Designing a nanobody against sulfurtransferase complex subunit TusC

The target is TusC from unclassified Enterobacteriaceae: MNKIAFIFSQAPYGNNSGQEGLDTIISISSFHEDIALFFIGDGIFQIIAKQKPEKILFPNYSISFSILNICNINDYFICSDSLKRLGLKNFDKKKYWTVPIKIIDSLFWKKKLNNYDKILHF

The starting nanobody, numbered sequentially along its chain: QVQLQESGGGLVQAGGSLRLSCAASGTTDLIVYMGWYRQAPGKERELVAGILYHGKTAYADSVKSRFTISRDNAKNTVYLQMNSLKPEDTAVYYCAAILRRDYNYAYWGQGTQVTVSS

Folding the sequences together gives this model.
Amino acid sequence: MNKIAFIFSQAPYGNNSGQEGLDTIISISSFHEDIALFFIGDGIFQIIAKQKPEKILFPNYSISFSILNICNINDYFICSDSLKRLGLKNFDKKKYWTVPIKIIDSLFWKKKLNNYDKILHF
Amino acid sequence: QVQLQESGGGLVQAGGSLRLSCAASGTTDLIVYMGWYRQAPGKERELVAGILYHGKTAYADSVKSRFTISRDNAKNTVYLQMNSLKPEDTAVYYCAAILRRDYNYAYWGQGTQVTVSS
């Protein structure tokens, strides 16, 4: 089984990287790939839970990522150093995220990525 | 302007069946995801079932084996076949759609009432 890592490093505003990543994930999910998502830097903003009404134009990438359960994606990793740098070190509870995240530090990050056959950056 | 129209709700006795339909109009963009959600009085809106444009599905545990989601891509329509209905299935059922062009926005229907009497 091919294991594919998707790395998100850009925020959902000012570019289409989050949408392009989701489009690619959804397209390949029909082939039953083993997929994991990795969030680093500003990419962490792709999965932060929002409290806004649903009428905001860029309101909630989190809803789009929530359909990833249909794609059978169970592994969502966040870089701990990125959380600290962004002032989000206290965001360790499930209520802050739209997906079931796992926080890993930068020393373990590289080792974790080495378990994947392909790495796609967004 | 994208519009979602639900139909098929109503009153049914426990053990009965209903089929919900939701037709999307007002777009030529690919509708990547369509799903059914429900909200009972005093509760949060919850996922019932979802389906991607290529046919992959997911269901809430409470409705597995009793409910079946399907879609007709040519008609931009999603269906929910609800069998073996129980009083706890009573809720307003909402259709939702997400288009490929804008994954950060979900369109919602106005809802259809399903009432299951004992």
């Amino acid at each position: 089984m091919n294991k594919i890592a998707f790395i998100f490093s850009q925020a959902p505003y000012g570019n289409n990287s989050g949408q392009e990543g989701l489009d690619t994930i959804i397209s390949i999910s029909s082939f039953h790939e083993d997929i994991a998502l990795f969030f680093i830097g500003d990419g962490i903003f792709q999965i932060i839970a929002k409290q806004k009404p649903e009428k905001i134009l860029f309101p909630n990438y989190s809803i789009s990522f929530s359909i990833l359960n249909i794609c059978n994606i169970n592994d969502y990793f966040i870089c701990s150093d990125s959380l600290k740098r962004l002032g989000l070190k206290n965001f360790d509870k499930k209520k802050y995220w739209t997906v079931p995240i796992k926080i890993i530090d930068s020393l373990f990050w590289k080792k974790k990525l080495n378990n994947y056959d392909k790495i796609l950056h967004f | 302007q994208v519009q979602l129209q639900e139909s098929g709700g109503g009153l049914v006795q426990a053990g009965g069946s209903l089929r919900l339909s939701c037709a999307a109009s007002g777009t030529t963009d690919l509708i990547v995801y369509m799903g059914w959600y429900r909200q009972a009085p005093g509760k949060e809106r919850e996922l019932v079932a979802g389906i991607l444009y290529h046919g992959k599905t997911a269901y809430a545990d409470s409705v597995k084996s009793r409910f079946t989601i399907s879609r007709d891509n040519a008609k931009n329509t999603v269906y929910l076949q609800m069998n073996s209905l129980k009083p706890e299935d009573t809720a307003v059922y909402y259709c939702a759609a997400i288009l490929r062009r804008d994954y950060n926005y979900a369109y919602w229907g106005q809802g259809t009432q399903v009432t299951v009497s004992s």

Every structure here, and every gain, loss or tie, is a computed estimate rather than a measurement.

1. What does Y33L/Y103A, replacing tyrosines in the binder's CDR1 and CDR3 loops, do? It scores far below the start, which stays in place. Binder Y33 originally rests on target I67 and I70, while binder Y103 lies against target Q19, L22, D23 and I26, hydrogen bonding to D23 and, through its backbone, to target S64. The variant cannot be placed reliably. Smaller side chains probably leave this surface poorly covered, though the substitutions cannot be judged separately.

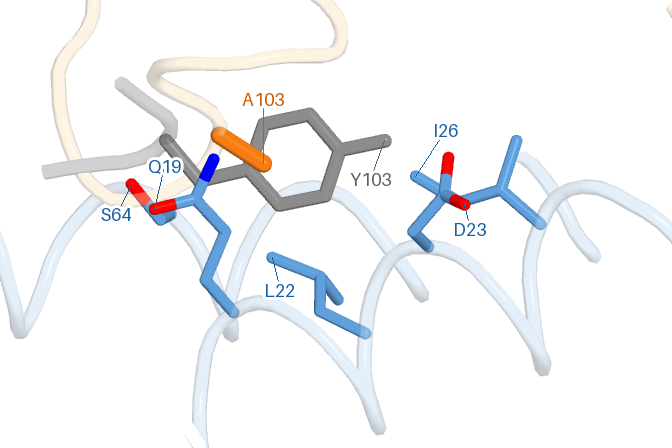
Y103A beside target Q19, L22, D23, I26 and S64, with the old side chain gray, the new one orange and target residues blue. Each close-up shows one of several predicted models, with close polar atoms joined by dashes; some don't hold up in repeat predictions, and the text doesn't count them.

2. How does G50P/Y103D, in CDR2 and CDR3, fare? It is predicted to diminish binding greatly and is dropped, with no dependable bound structure. Binder G50 had only grazed target I70, but proline could distort the backbone there. Aspartate at binder position 103 removes the ring and would put a negative charge near target D23, a likely repulsion.

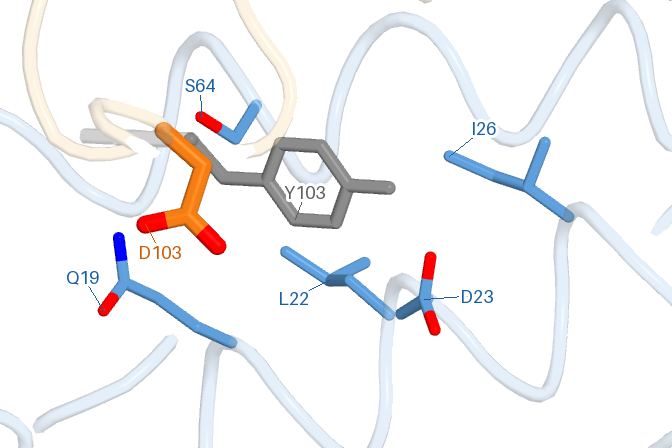
Y103D, laid onto the earlier design's pose, with target Q19, L22, D23, I26 and S64.

3. What about G50D/R101K, in the same loops? This design scores below the start and is set aside. Binder D50 presses against target I70, a poor partner for a charge, and binder K101 lacks the backbone hydrogen bond that arginine made to target Q19. The pose shifts: binder Y103 reaches target G18, Q46 and F65 but gives up its hydrogen bonds to target D23 and S64, apparently a poor exchange.

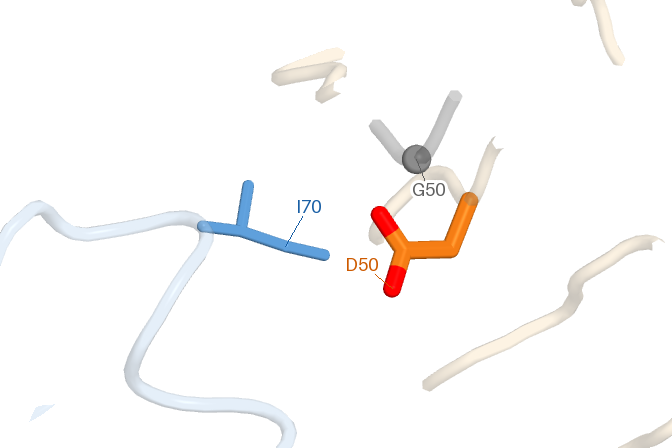
G50D beside target I70.

4. What happens with G50D/L52A, both in CDR2? The design scores far below the start and is discarded. Binder L52 had covered target I67 and I70, and the variant has no trustworthy placement. Shortening leucine while adding a nearby charge plausibly spoils the match to these nonpolar side chains.

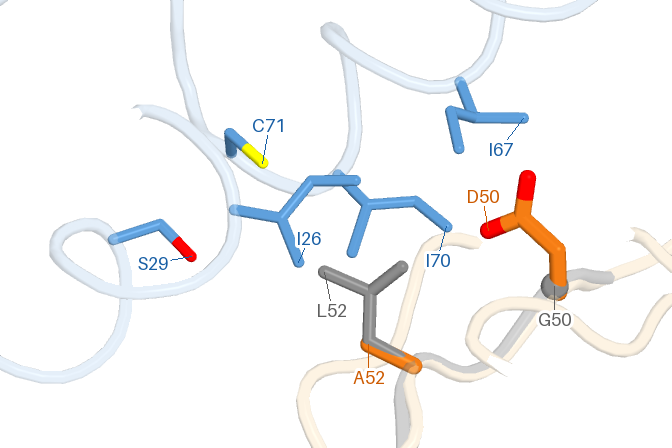
L52A and G50D, laid onto the earlier design's pose, with target I26, S29, I67, I70 and C71.

5. Does Y53H/K56R, also in CDR2, make a difference? It scores about level with the start, which remains the best design so far. Binder H53 largely loses the tyrosine's contact with target I26. Binder R56 keeps the lysine's hydrogen bond to the target S29 backbone and adds bonds to target H32 and the I70 backbone. Gain and loss may cancel.

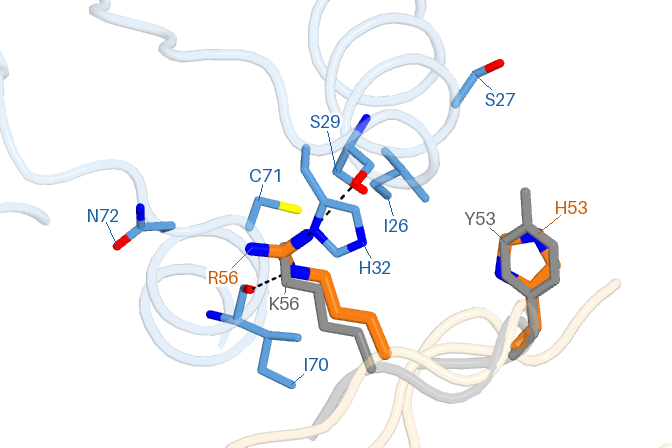
K56R and Y53H among target I26, S29, H32, I70 and C71.

6. What comes of Y33F/L52Y/Y105L, with a substitution in each CDR? Predicted binding falls sharply, and the start is retained. Binder Y33 and L52 had shared target I67 and I70, whereas binder Y105 only skimmed target K55. A bulky tyrosine at binder position 52 may crowd the isoleucines, but without a reliable model of the complex that remains a guess.

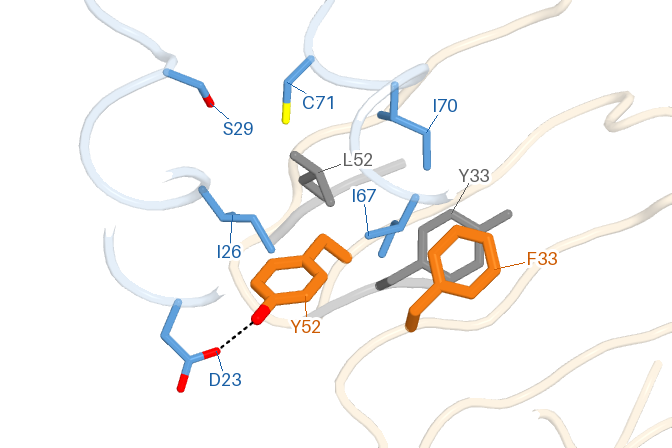
L52Y and Y33F near target I26, S29, I67, I70 and C71.

7. Where does H54F/R101G, in CDR2 and CDR3, land? It scores above the start and becomes the best design so far. Binder F54 stays against target S30 but gives up the histidine's hydrogen bonds to target S29 and the I26 backbone. Binder G101 loses the backbone bond to target Q19. Exposed hydrogen bonds compete with water and may be cheap to lose, and binder Y103 now reaches target I67, but the contacts do not clearly explain the gain.

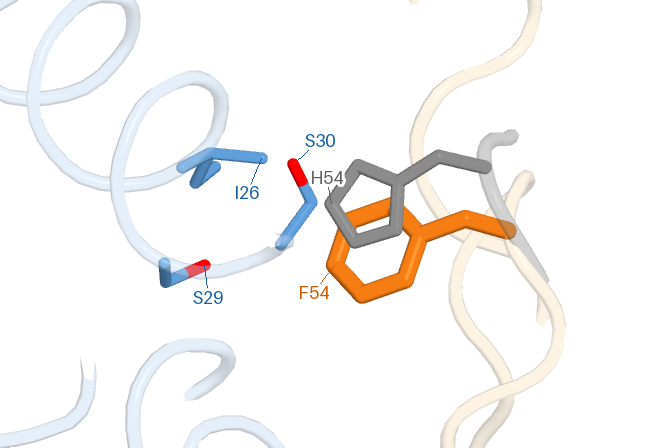
H54F beside target I26, S29 and S30.

8. What does I98L/A106W do in CDR3? It is predicted to boost binding, and both substitutions are carried forward. Binder A106 reached only target I63, whereas tryptophan spreads over I63, S64 and I67 and hydrogen bonds to S64. Binder L98 keeps the contact with target I67 while releasing I63. A broad ring with an NH donor seems suited to a serine flanked by isoleucines, although the pair shares the credit.

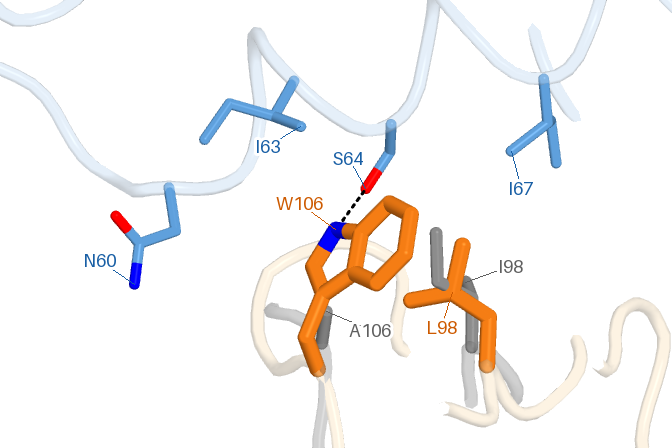
A106W and I98L with target N60, I63, S64 and I67.

9. How does Y33L/T57V/A58S, across CDR1 and CDR2, compare? It scores far below the best design so far and is dropped. Binder L33 still meets target I67 and I70, binder S58 still meets I70, and binder V57 stays peripheral. Farther off, binder W106 loses its hold on target S64. An aromatic residue at binder position 33 may help seat the interface, but the local contacts reveal little.

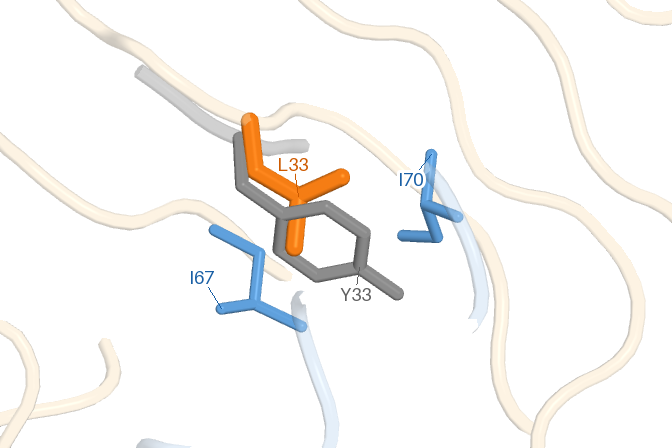
Y33L beside target I67 and I70.

10. And L52F/R100S/G101D, in CDR2 and CDR3? These substitutions are predicted to diminish binding severely, so none is kept. No bound arrangement emerges with confidence. Serine removes binder R100's salt bridge to target D23, binder D101 would add a like charge near that aspartate, and binder F52 may be too bulky where leucine met target I70. Any of these could contribute.

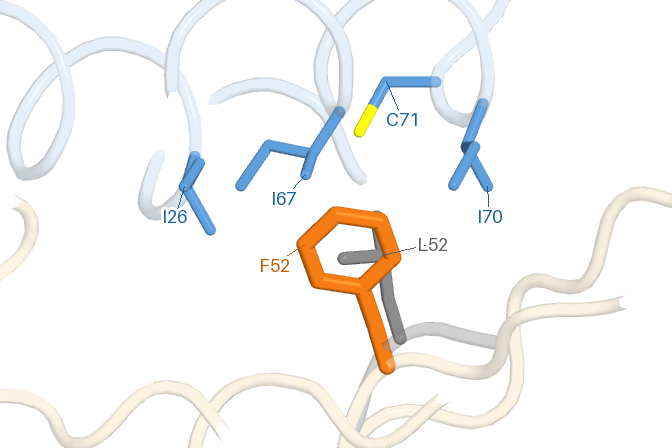
L52F with target I26, I67, I70 and C71.

11. What follows from G50T/I51V in CDR2? The design scores far below the best design so far and is abandoned. Both positions only brush target I70, before and after, yet binder Y33 loses contact with that residue. Every design replacing binder G50 has fared poorly, which suggests little tolerance for a side chain there, though another substitution always accompanies the change.

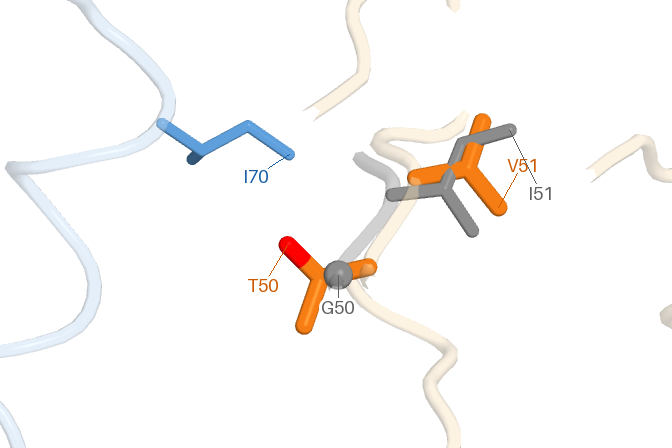
G50T and I51V beside target I70.

12. What if F54H/W106A restores two starting residues? Predicted binding diminishes, so F54 and W106 stay. Binder H54 makes only glancing contact with target I26 and S29, leaving S30. Binder A106 retains target I63 but cannot reach S64 or I67, and binder Y103 loses its backbone bonds to target Q19 and S64. Tryptophan may therefore both cover the helix and steady CDR3.

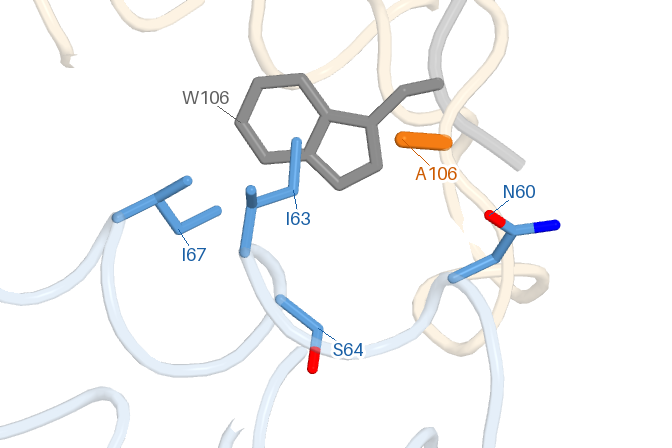
W106A with target N60, I63, S64 and I67.

13. How does Y33F/F54H, in CDR1 and CDR2, turn out? It roughly ties with the best design so far and is not adopted. Binder F33 covers target I67 and I70 as tyrosine did, suggesting that the hydroxyl is dispensable. Binder H54 keeps target S30 and recovers its bonds to target S29 and the I26 backbone. Since histidine is tolerated here, W106A looks the likelier cause of the previous loss.

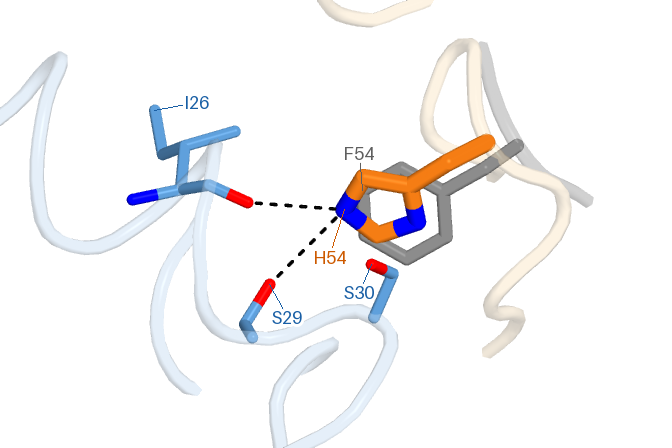
F54H beside target I26, S29 and S30.

14. What is the effect of F54N/W106L, in CDR2 and CDR3? It scores far below the best design so far and is rejected. Binder N54 bonds to the target I26 backbone but leaves S30, and binder L106 reaches target I63 without S64 or I67. Binder V32 and Y103 also lose target I26. Nonpolar character alone seems insufficient at position 106, though losing the ring at 54 may matter too.

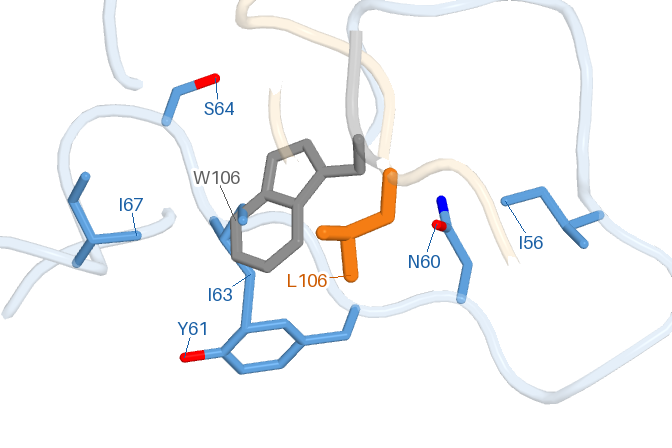
W106L among target N60, Y61, I63, S64 and I67.

15. Which way does F54L/N104Q, in the same loops, move the prediction? It is expected to diminish binding and is left behind. Binder L54 scarcely reaches target S30, where phenylalanine sat. Binder Q104 trades the asparagine's hydrogen bond to target Q19 for contact with target Y61, and the salt bridge from binder R100 to target D23 disappears. A flat ring may fit position 54 better, but the lost polar contacts could also count.

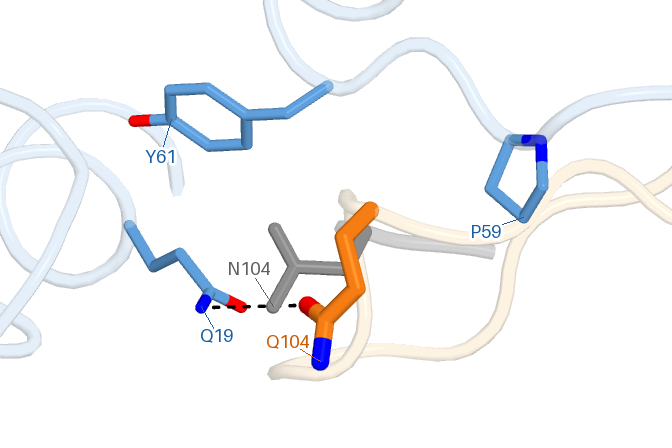
N104Q with target Q19, P59 and Y61.

16. What happens when D102N/N104E moves a negative charge along CDR3? The design scores above the best design so far and replaces it. Binder residue 102 stays at the fringe of target Q19. Binder E104 keeps the hydrogen bond to Q19 and also lies against target Y61, so its length and hydrogen-bond acceptors may serve both neighbours. The pair gains even though binder R100 loses its salt bridge to target D23.

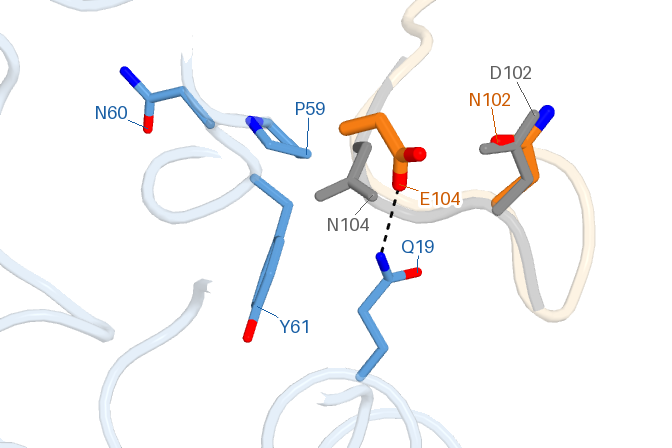
N104E and D102N with target Q19, P59, N60 and Y61.

17. What does L30P/I31P/T57S, in CDR1 and CDR2, bring? It is predicted to boost binding, and all three substitutions are kept. Binder positions 30 and 31 have no persistent target contact before or after, and binder S57, like threonine, only grazes target I70. Elsewhere, binder R100 regains its salt bridge to target D23 and hydrogen bonds to target S27. Prolines may stiffen CDR1 in a useful shape, but direct contacts at the changed positions do not explain the result.

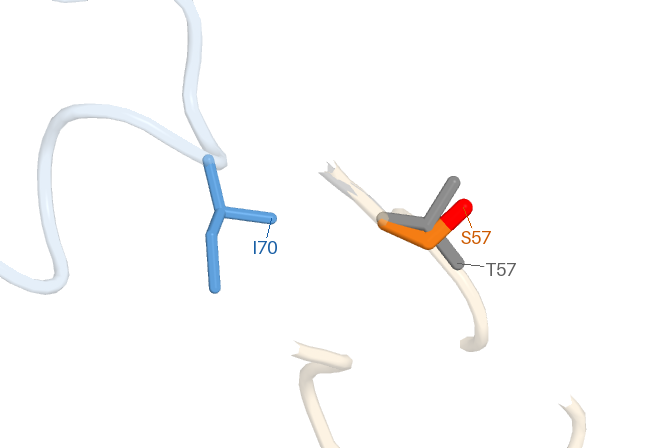
T57S beside target I70.

The best design overall carries L30P/I31P/H54F/T57S/I98L/R101G/D102N/N104E/A106W, scores far above the start and has a confidently predicted interface: QVQLQESGGGLVQAGGSLRLSCAASGTTDPPVYMGWYRQAPGKERELVAGILYFGKSAYADSVKSRFTISRDNAKNTVYLQMNSLKPEDTAVYYCAALLRGNYEYWYWGQGTQVTVSS

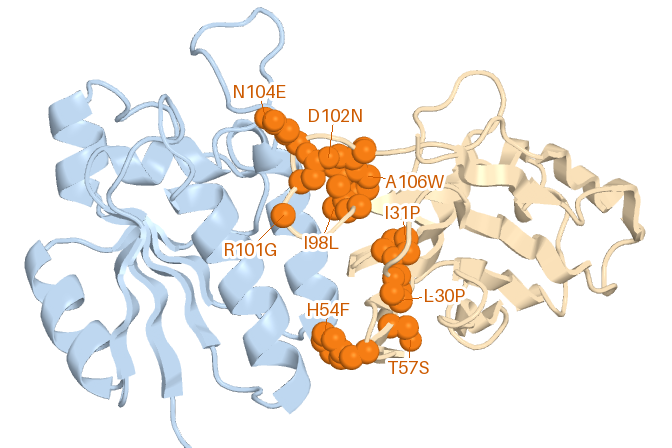
The whole final complex, with the target pale blue, the binder pale orange and side chains that differ from the start as orange spheres.

What, then, does TusC want from a binder? The predictions favor nonpolar and aromatic side chains over its helical isoleucines, with polar contacts around them. In CDR3, they favor Y103 against target Q19, L22, D23 and I26, W106 across target I63, S64 and I67, and L98 beside I67. Binder R100 supplies a positive partner for target D23, while binder E104 ends up against target N60 and Y61.

In the other loops, the favored pattern is V32 on target I26, an aromatic ring at 33 and leucine at 52 over target I70, K56 and A58 alongside them, and phenylalanine or histidine at 54 against target S30. Prolines at binder positions 30 and 31 are compatible with this fit.

The predictions disfavor designs that replace binder G50 or L52, remove the ring at 33, 54, 103 or 106, or put negative charge at 101 or 103 near target D23. Because the substitutions always come in groups, each of these preferences is an inference.